Nanobody design against a CheY-like receiver protein from Sagittula

The starting design was a 126-residue nanobody set against a CheY-like receiver protein from Sagittula, possibly one domain of a longer protein. Its CDR1 and CDR2 lay on a target helix, while CDR3 ran along a neighbouring strand. All structures and binding outcomes here were computed predictions, not measurements.

Target: MKRTPNVIVIEDNDDDYEALTFAFEQDGAAGLDIERCTTAQEAENSLVRLRNRTDIAREDRVLIILDLRLPGLSGFELLKTMRQDPHLRRIPVIVLSSSSNQSDVIESYVTGANAYIRKPRNFDGYLKMVASFRMFWTGCAELPVLG

Starting nanobody: DVQLVESGGGLVQAGGSLRLSCAASGFTISSYRTYWGRQAPGKGREWVSGISRNTGMTAYASSVKGRFTISRDNAKNTLYLQMNNLKPEDTALYYCVKHYNSLDYISLRSDESYYWGQGTQVTVSS

The predicted pose of the binder on its target:
């Protein structure tokens, strides 16, 4: 049976979210379930629900795609909070950001990001990025279960 | 109450053109991702072309890229597929397809995510 991780996308910009998820759909990543959070608070609420669910054993893995720029709170603060939580610290976090600033890249990895990806400039770039993401994160990477 | 009604199919000689239409009812077409799919005789369903919500980004299967153009008329709640330079291998039943999921949750599981219309036949003679 083929296993596909659940993905939480933390992104407040509708156009960026649509480009990403339309690209996933075009890539044919069957079985991928994507939940959107538009604020750090929504993301924290979603993560708390994952931690507390009695049915979490039915889901093998979760990945987070995190935009650093969120309303009210930086993505760095959310990442830091996750890495300080004994249950959430195992969740892989892939930063997807428009910033090419090397200090953002360095800070992301120091804070505990598992990857840093620069947002593509056009839809073809999103298609290439999503294909690479699928091949590595759903095809090659061994991901921790939450339960 | 969701309905997708395809039209515009028919018999055409190789090299010809056809324009397919899909009249949508029961939902606002621009609020959902929509697609054209097809099924050739003795084969499975395959994706042909798609158009995103809101921004109208388009994507095409490699076999039709450069020959087919997907478009949407929001005022008429209608999806189109302009098919140029048709080939015998384009012969298929063509379906209008709607992505099922809301903005905040997207399941990419194949059979749970899509509503398919009844289809319109395109036959390309050599």
């Amino acid at each position: 049976m083929k296993r596909t991780p659940n993905v939480i996308v933390i992104e407040d910009n509708d156009d960026d979210y649509e480009a990403l998820t339309f690209a996933f759909e075009q890539d044919g990543a069957a079985g991928l379930d994507i939940e959107r959070c538009t604020t750090a608070q929504e993301a924290e609420n979603s993560l708390v629900r994952l931690r507390n669910r009695t049915d979490i054993a039915r889901e093998d893995r979760v990945l987070i795609i995190l935009d650093l720029r969120l309303p009210g709170l930086s993505g760095f603060e959310l990442l830091k909070t996750m890495r300080q939580d004994p249950h959430l610290r195992r969740i892989p976090v892939i930063v997807l950001s428009s910033s090419s600033n090397q200090s953002d890249v360095i800070e992301s990895y120091v804070t505990g990001a598992n990857a840093y990806i620069r947002k593509p400039r056009n839809f073809d770039g999103y298609l290439k990025m999503v294909a690479s993401f699928r091949m590595f994160w759903t095809g090659c990477a061994e991901l921790p279960v939450l339960g | 109450d969701v309905q997708l009604v395809e039209s515009g199919g028919g018999l055409v000689q190789a090299g010809g053109s056809l324009r397919l239409s899909c009249a949508a009812s029961g939902f606002t077409i621009s609020s959902y991702r929509t697609y054209w799919g097809r099924q050739a005789p003795g084969k499975g369903r395959e994706w042909v072309s798609g158009i995103s919500r809101n921004t109208g980004m388009t994507a095409y299967a490699s076999s039709v890229k450069g020959r087919f153009t997907i478009s949407r008329d929001n005022a008429k709640n209608t999806l189109y597929l302009q098919m140029n330079n048709l080939k015998p291998e384009d012969t298929a039943l063509y379906y209008c397809v709607k992505h099922y999921n809301s903005l905040d949750y997207i399941s990419l599981r194949s059979d749970e995510s899509y509503y398919w219309g009844q289809g319109t036949q395109v036959t390309v003679s050599s």

Numbering is sequential along each chain. The nanobody's Arg33 bridged target Glu18 and Glu25, and its Tyr35, His99 and Tyr114 also hydrogen bonded to Glu25. Its Ser52, Met57 and Ala59 covered target Phe22, and its CDR3 backbone paired with target Leu32, Ile34 and Arg36.

Each step mutated the reference, the best design so far, and was compared with it. Mutated positions belong to the nanobody.

Step 1. Ser52Thr and Met57Tyr, both in CDR2, were together predicted to bind better. Thr52 kept serine's packing against target Glu18 and Phe22. Tyr57 gave up methionine's contact with Glu18 but still covered Ala19, Phe22 and Phe123. An aromatic ring may suit that hydrophobic patch, though neither mutation was tested alone. Both entered the reference.

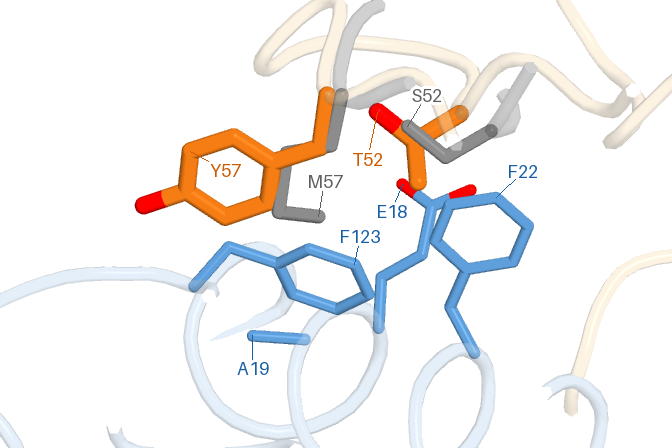
Ser52Thr and Met57Tyr beside target Glu18, Ala19, Phe22 and Phe123, with old side chains gray, new ones orange and target residues blue. Only one of the repeated predictions is pictured each time, with dashes for its possible hydrogen bonds; the description keeps to bonds found in a majority of the models.

Step 2. Arg33Lys in CDR1 made predicted binding far worse. Lysine kept the hydrogen bond to target Thr21 and the salt bridge to Glu25, but lost Glu18. Arginine's broad guanidinium group can probably span the glutamates in a way that lysine's amine cannot.

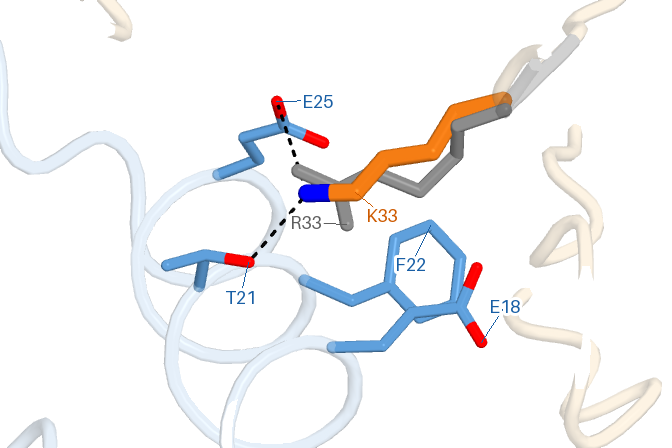
Arg33Lys with target Glu18, Thr21, Phe22 and Glu25.

Step 3. Arg109Thr in CDR3 left predicted binding about the same. Arginine had formed a salt bridge with target Asp33 and contacted Arg3 and Gly31, whereas threonine only rested against Gly31. That bridge seemed dispensable, although new CDR2 bonds to target Asp14 and Asp15 may have compensated. The reference kept Arg109.

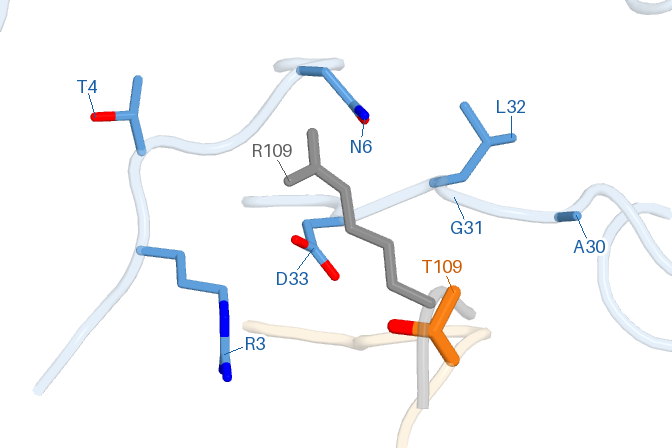
Arg109Thr near target Arg3, Gly31 and Asp33.

Step 4. With Tyr35Gln in CDR1 and Tyr105Phe in CDR3, the design was predicted to bind much worse. Gln35 still hydrogen bonded to target Glu25 but lacked the ring's packing. Phe105 stayed on the target strand, gaining Ile34 and losing Lys2. Nanobody Arg33 also let go of Glu18. The cost could not be assigned to either mutation.

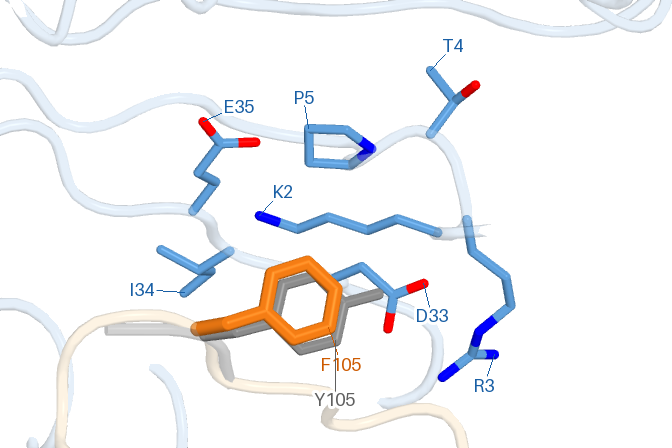
Tyr105Phe with target Lys2, Asp33, Ile34 and Glu35.

Step 5. Tyr35Phe in CDR1 with Ser107Asp in CDR3 made little difference to predicted binding, and neither was kept. Position 35 lost its hydrogen bond to target Glu25, and position 107 its bonds to Arg3 and Asp33. The pose shifted, and the nanobody gained contacts with target Asp14 and Asp15, possibly offsetting those losses.

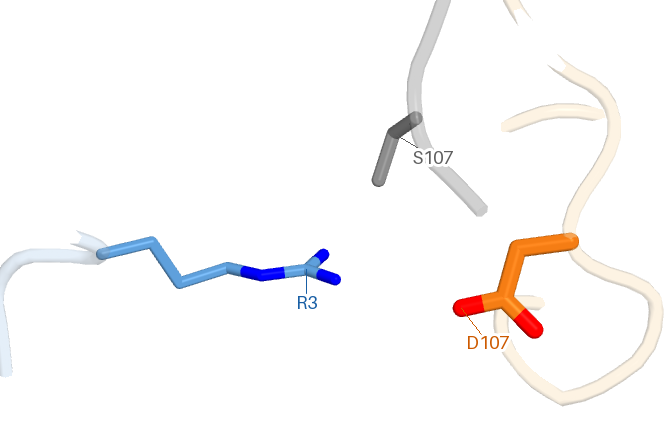
Ser107Asp near target Arg3, with the old nanobody laid onto the new pose.

Step 6. Glu112Asp and Tyr114Lys in CDR3 were predicted to bind far worse. Position 112 had no lasting target contact in either form. Tyr114 had hydrogen bonded to target Glu25, which lysine only grazed despite its complementary charge. Nanobody Tyr35 also lost its bond to Glu25, and Arg33 its bridge to Glu18. Disruption of this polar network was a plausible cause, but the mutations were not separated.

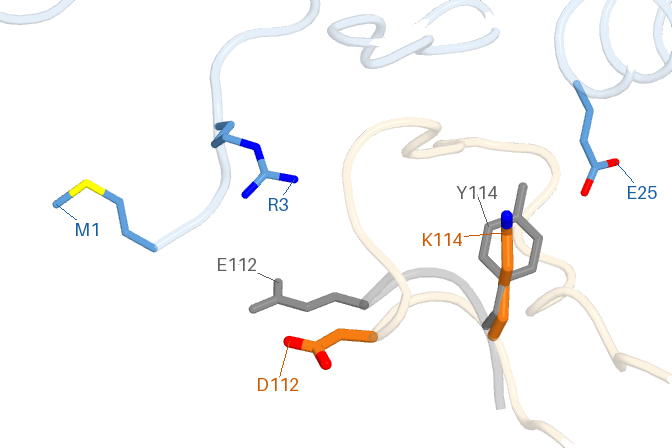
Glu112Asp and Tyr114Lys with target Met1, Arg3 and Glu25.

Step 7. Arg33Ile in CDR1 gave much worse predicted binding. The variant could not be placed reliably on the target, so its contacts were unknown. A short hydrocarbon side chain presumably could not replace arginine's bonds to target Glu18, Thr21 and Glu25.

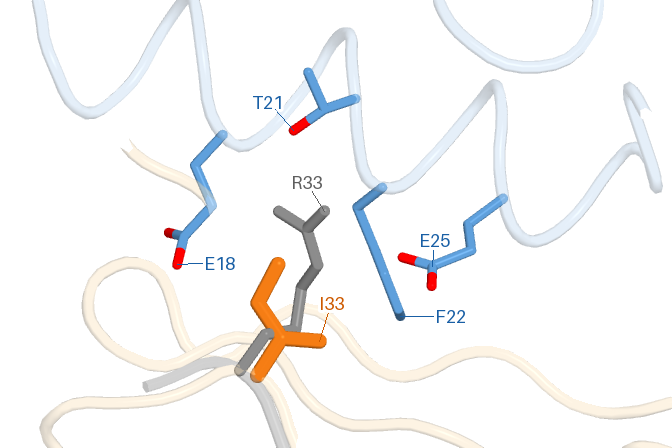
Arg33Ile with target Glu18, Thr21, Phe22 and Glu25.

Step 8. After Leu103Pro in CDR3, the nanobody was predicted to bind far worse. The backbone hydrogen bond to target Tyr17 survived, but leucine's packing against that residue disappeared. This modest change did not fully explain the drop, and proline may also have strained the loop.

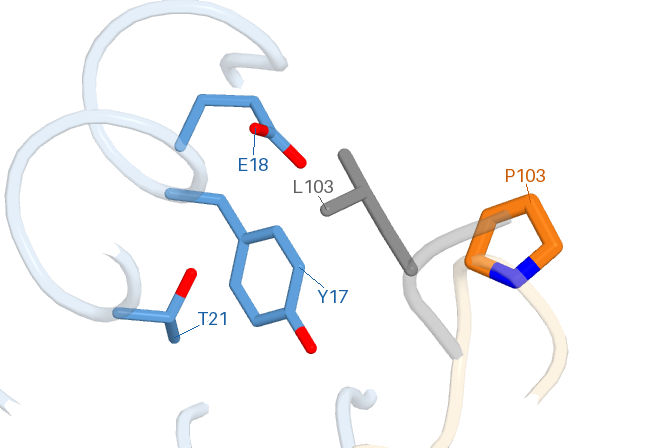
Leu103Pro beside target Tyr17, Glu18 and Thr21.

Step 9. Arg33Thr in CDR1 was predicted to bind much worse. Threonine touched only target Phe22, and new hydrogen bonds from nanobody Thr55 to Glu18 and His99 to Glu25 did not make up the difference. Taken with lysine and isoleucine, this suggested that the position needed arginine's reach and shape as well as its charge.

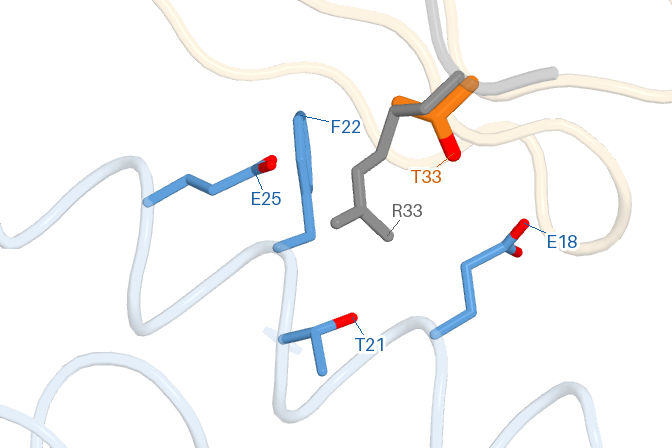
Arg33Thr with target Glu18, Thr21, Phe22 and Glu25.

Step 10. Predicted binding was worse with Leu108Tyr in CDR3. Tyrosine preserved the backbone pairing with target Leu32, added a hydrogen bond to the Thr21 backbone and reached Ala29, but lost leucine's packing against Phe24. The hydrophobic spot between helix and strand probably suited the smaller, aliphatic side chain.

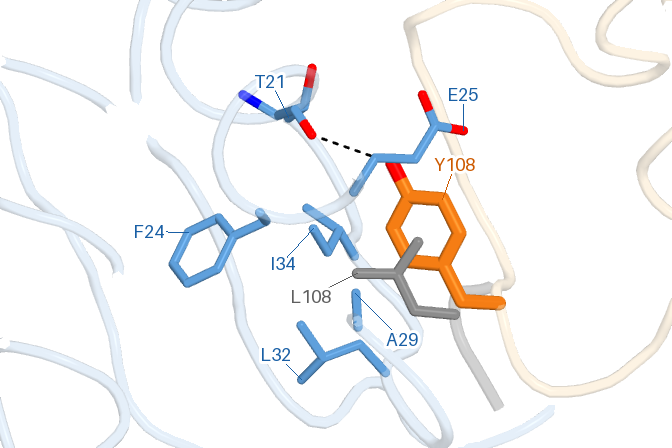
Leu108Tyr among target Thr21, Phe24, Glu25, Ala29 and Leu32.

Step 11. Arg53Gly and Asn54Arg, which moved an arginine one place along CDR2, were predicted to bind worse. Arg54 formed salt bridges with target Asp14 and Asp15, which asparagine had only brushed. However, both position 53 and nanobody Arg33 lost their bridges to Glu18. Pairing with the aspartates apparently did not repay that loss, though glycine may also have loosened the loop.

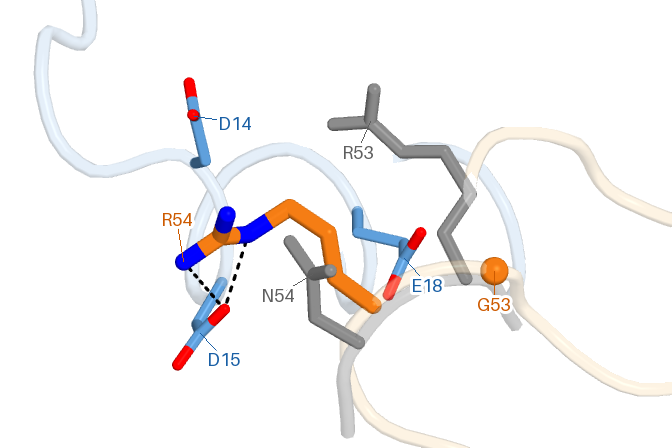
Arg53Gly and Asn54Arg facing target Asp14, Asp15 and Glu18.

Step 12. Thr52Phe in CDR2 left the design predicted to bind far worse. The ring kept threonine's contacts with target Glu18 and Phe22 and added Ala19. Around it, nanobody Arg33 and Arg53 stopped packing on Glu18, and Tyr57 lost Ala19, which suggested that the larger residue crowded its neighbours.

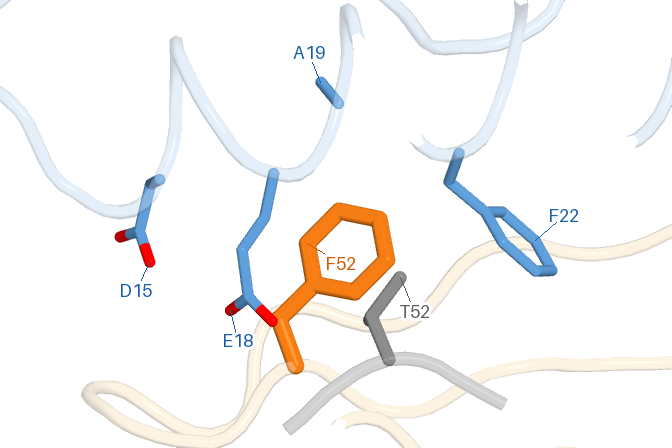
Thr52Phe against target Glu18, Ala19 and Phe22.

Step 13. With Ser107Thr in CDR3, the design was predicted to bind better. Serine had hydrogen bonded to target Arg3 and Asp33, while threonine bonded to Asp33 and packed against it and Gly31. Nanobody Leu108 gained a backbone bond to Gly31 and packing on Ile34, although Arg109 lost contacts. Threonine favors extended backbones and may have firmed up the strand pairing. It joined the reference.

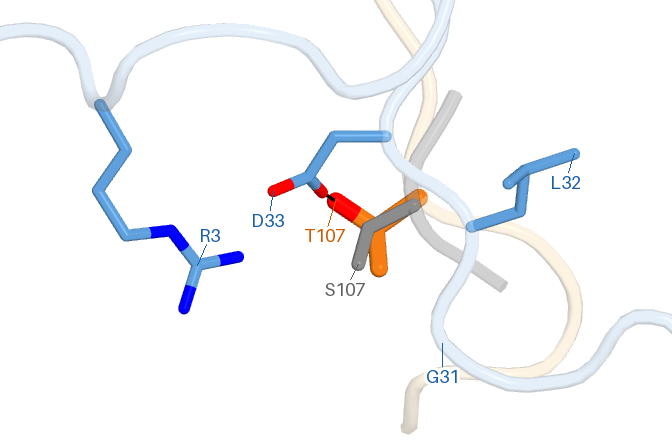
Ser107Thr alongside target Arg3, Gly31, Leu32 and Asp33.

Step 14. Asp104Gly in CDR3 gave better predicted binding. Aspartate's salt bridge and backbone pairing with target Arg36 were replaced by a backbone hydrogen bond to Tyr17. Nanobody Arg53 and Asn54 also gained contacts with target Asp15. Glycine's flexibility may have let the loop settle more favorably, though the contacts alone did not establish why. The mutation was carried forward.

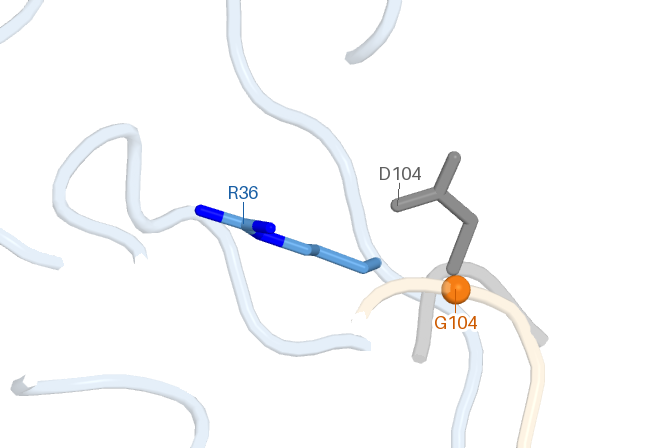
Asp104Gly near target Arg36.

Step 15. Gly50Met with Thr52Asp, both in CDR2, was predicted to bind far worse, and no dependable pose emerged. Gly50 had lain at the edge of target Phe22, and Thr52 against Glu18 and Phe22. Methionine may have been too bulky, or aspartate may have been repelled by Glu18.

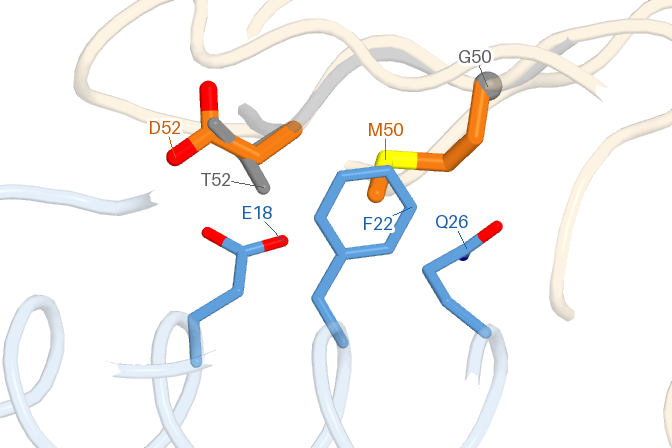
Gly50Met and Thr52Asp with target Glu18, Phe22 and Gln26, the variant laid onto the earlier design's pose.

The best design was the reference from step 14, carrying Ser52Thr, Met57Tyr, Asp104Gly and Ser107Thr. It was predicted to bind far better than the start, with a confidently modelled interface.

Final nanobody: DVQLVESGGGLVQAGGSLRLSCAASGFTISSYRTYWGRQAPGKGREWVSGITRNTGYTAYASSVKGRFTISRDNAKNTLYLQMNNLKPEDTALYYCVKHYNSLGYITLRSDESYYWGQGTQVTVSS

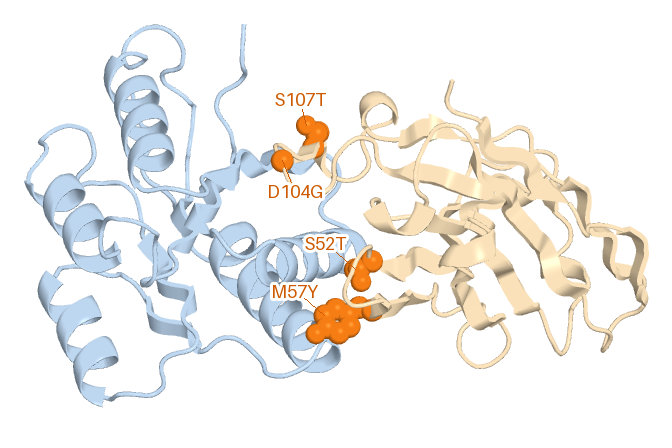
The final complex, with the target pale blue, the nanobody pale orange and side chains that differ from the start as orange spheres.

On the target's acidic helix, the predictions favored arginine at nanobody position 33, spanning Glu18 and Glu25. The best design supported it with Arg53 near Asp15 and Glu18, and with Tyr35 and Tyr114 on Glu25, although Tyr35 was replaced without net cost in one paired change. Over target Phe22 and Phe123, a small, uncharged residue at 52 was favored in combination with tyrosine at 57.

Along the target strand, the predictions favored backbone pairing through Ile106 and Leu108, with glycine at 104, threonine at 107 and leucine at 108 against target Phe24. Salt bridges from positions 104 and 109 appeared dispensable. The changes to avoid were replacing Arg33, proline at 103, aromatic rings at 52 or 108 and, on evidence from paired mutations only, removing Arg53 or Tyr114 or introducing Met50 with Asp52.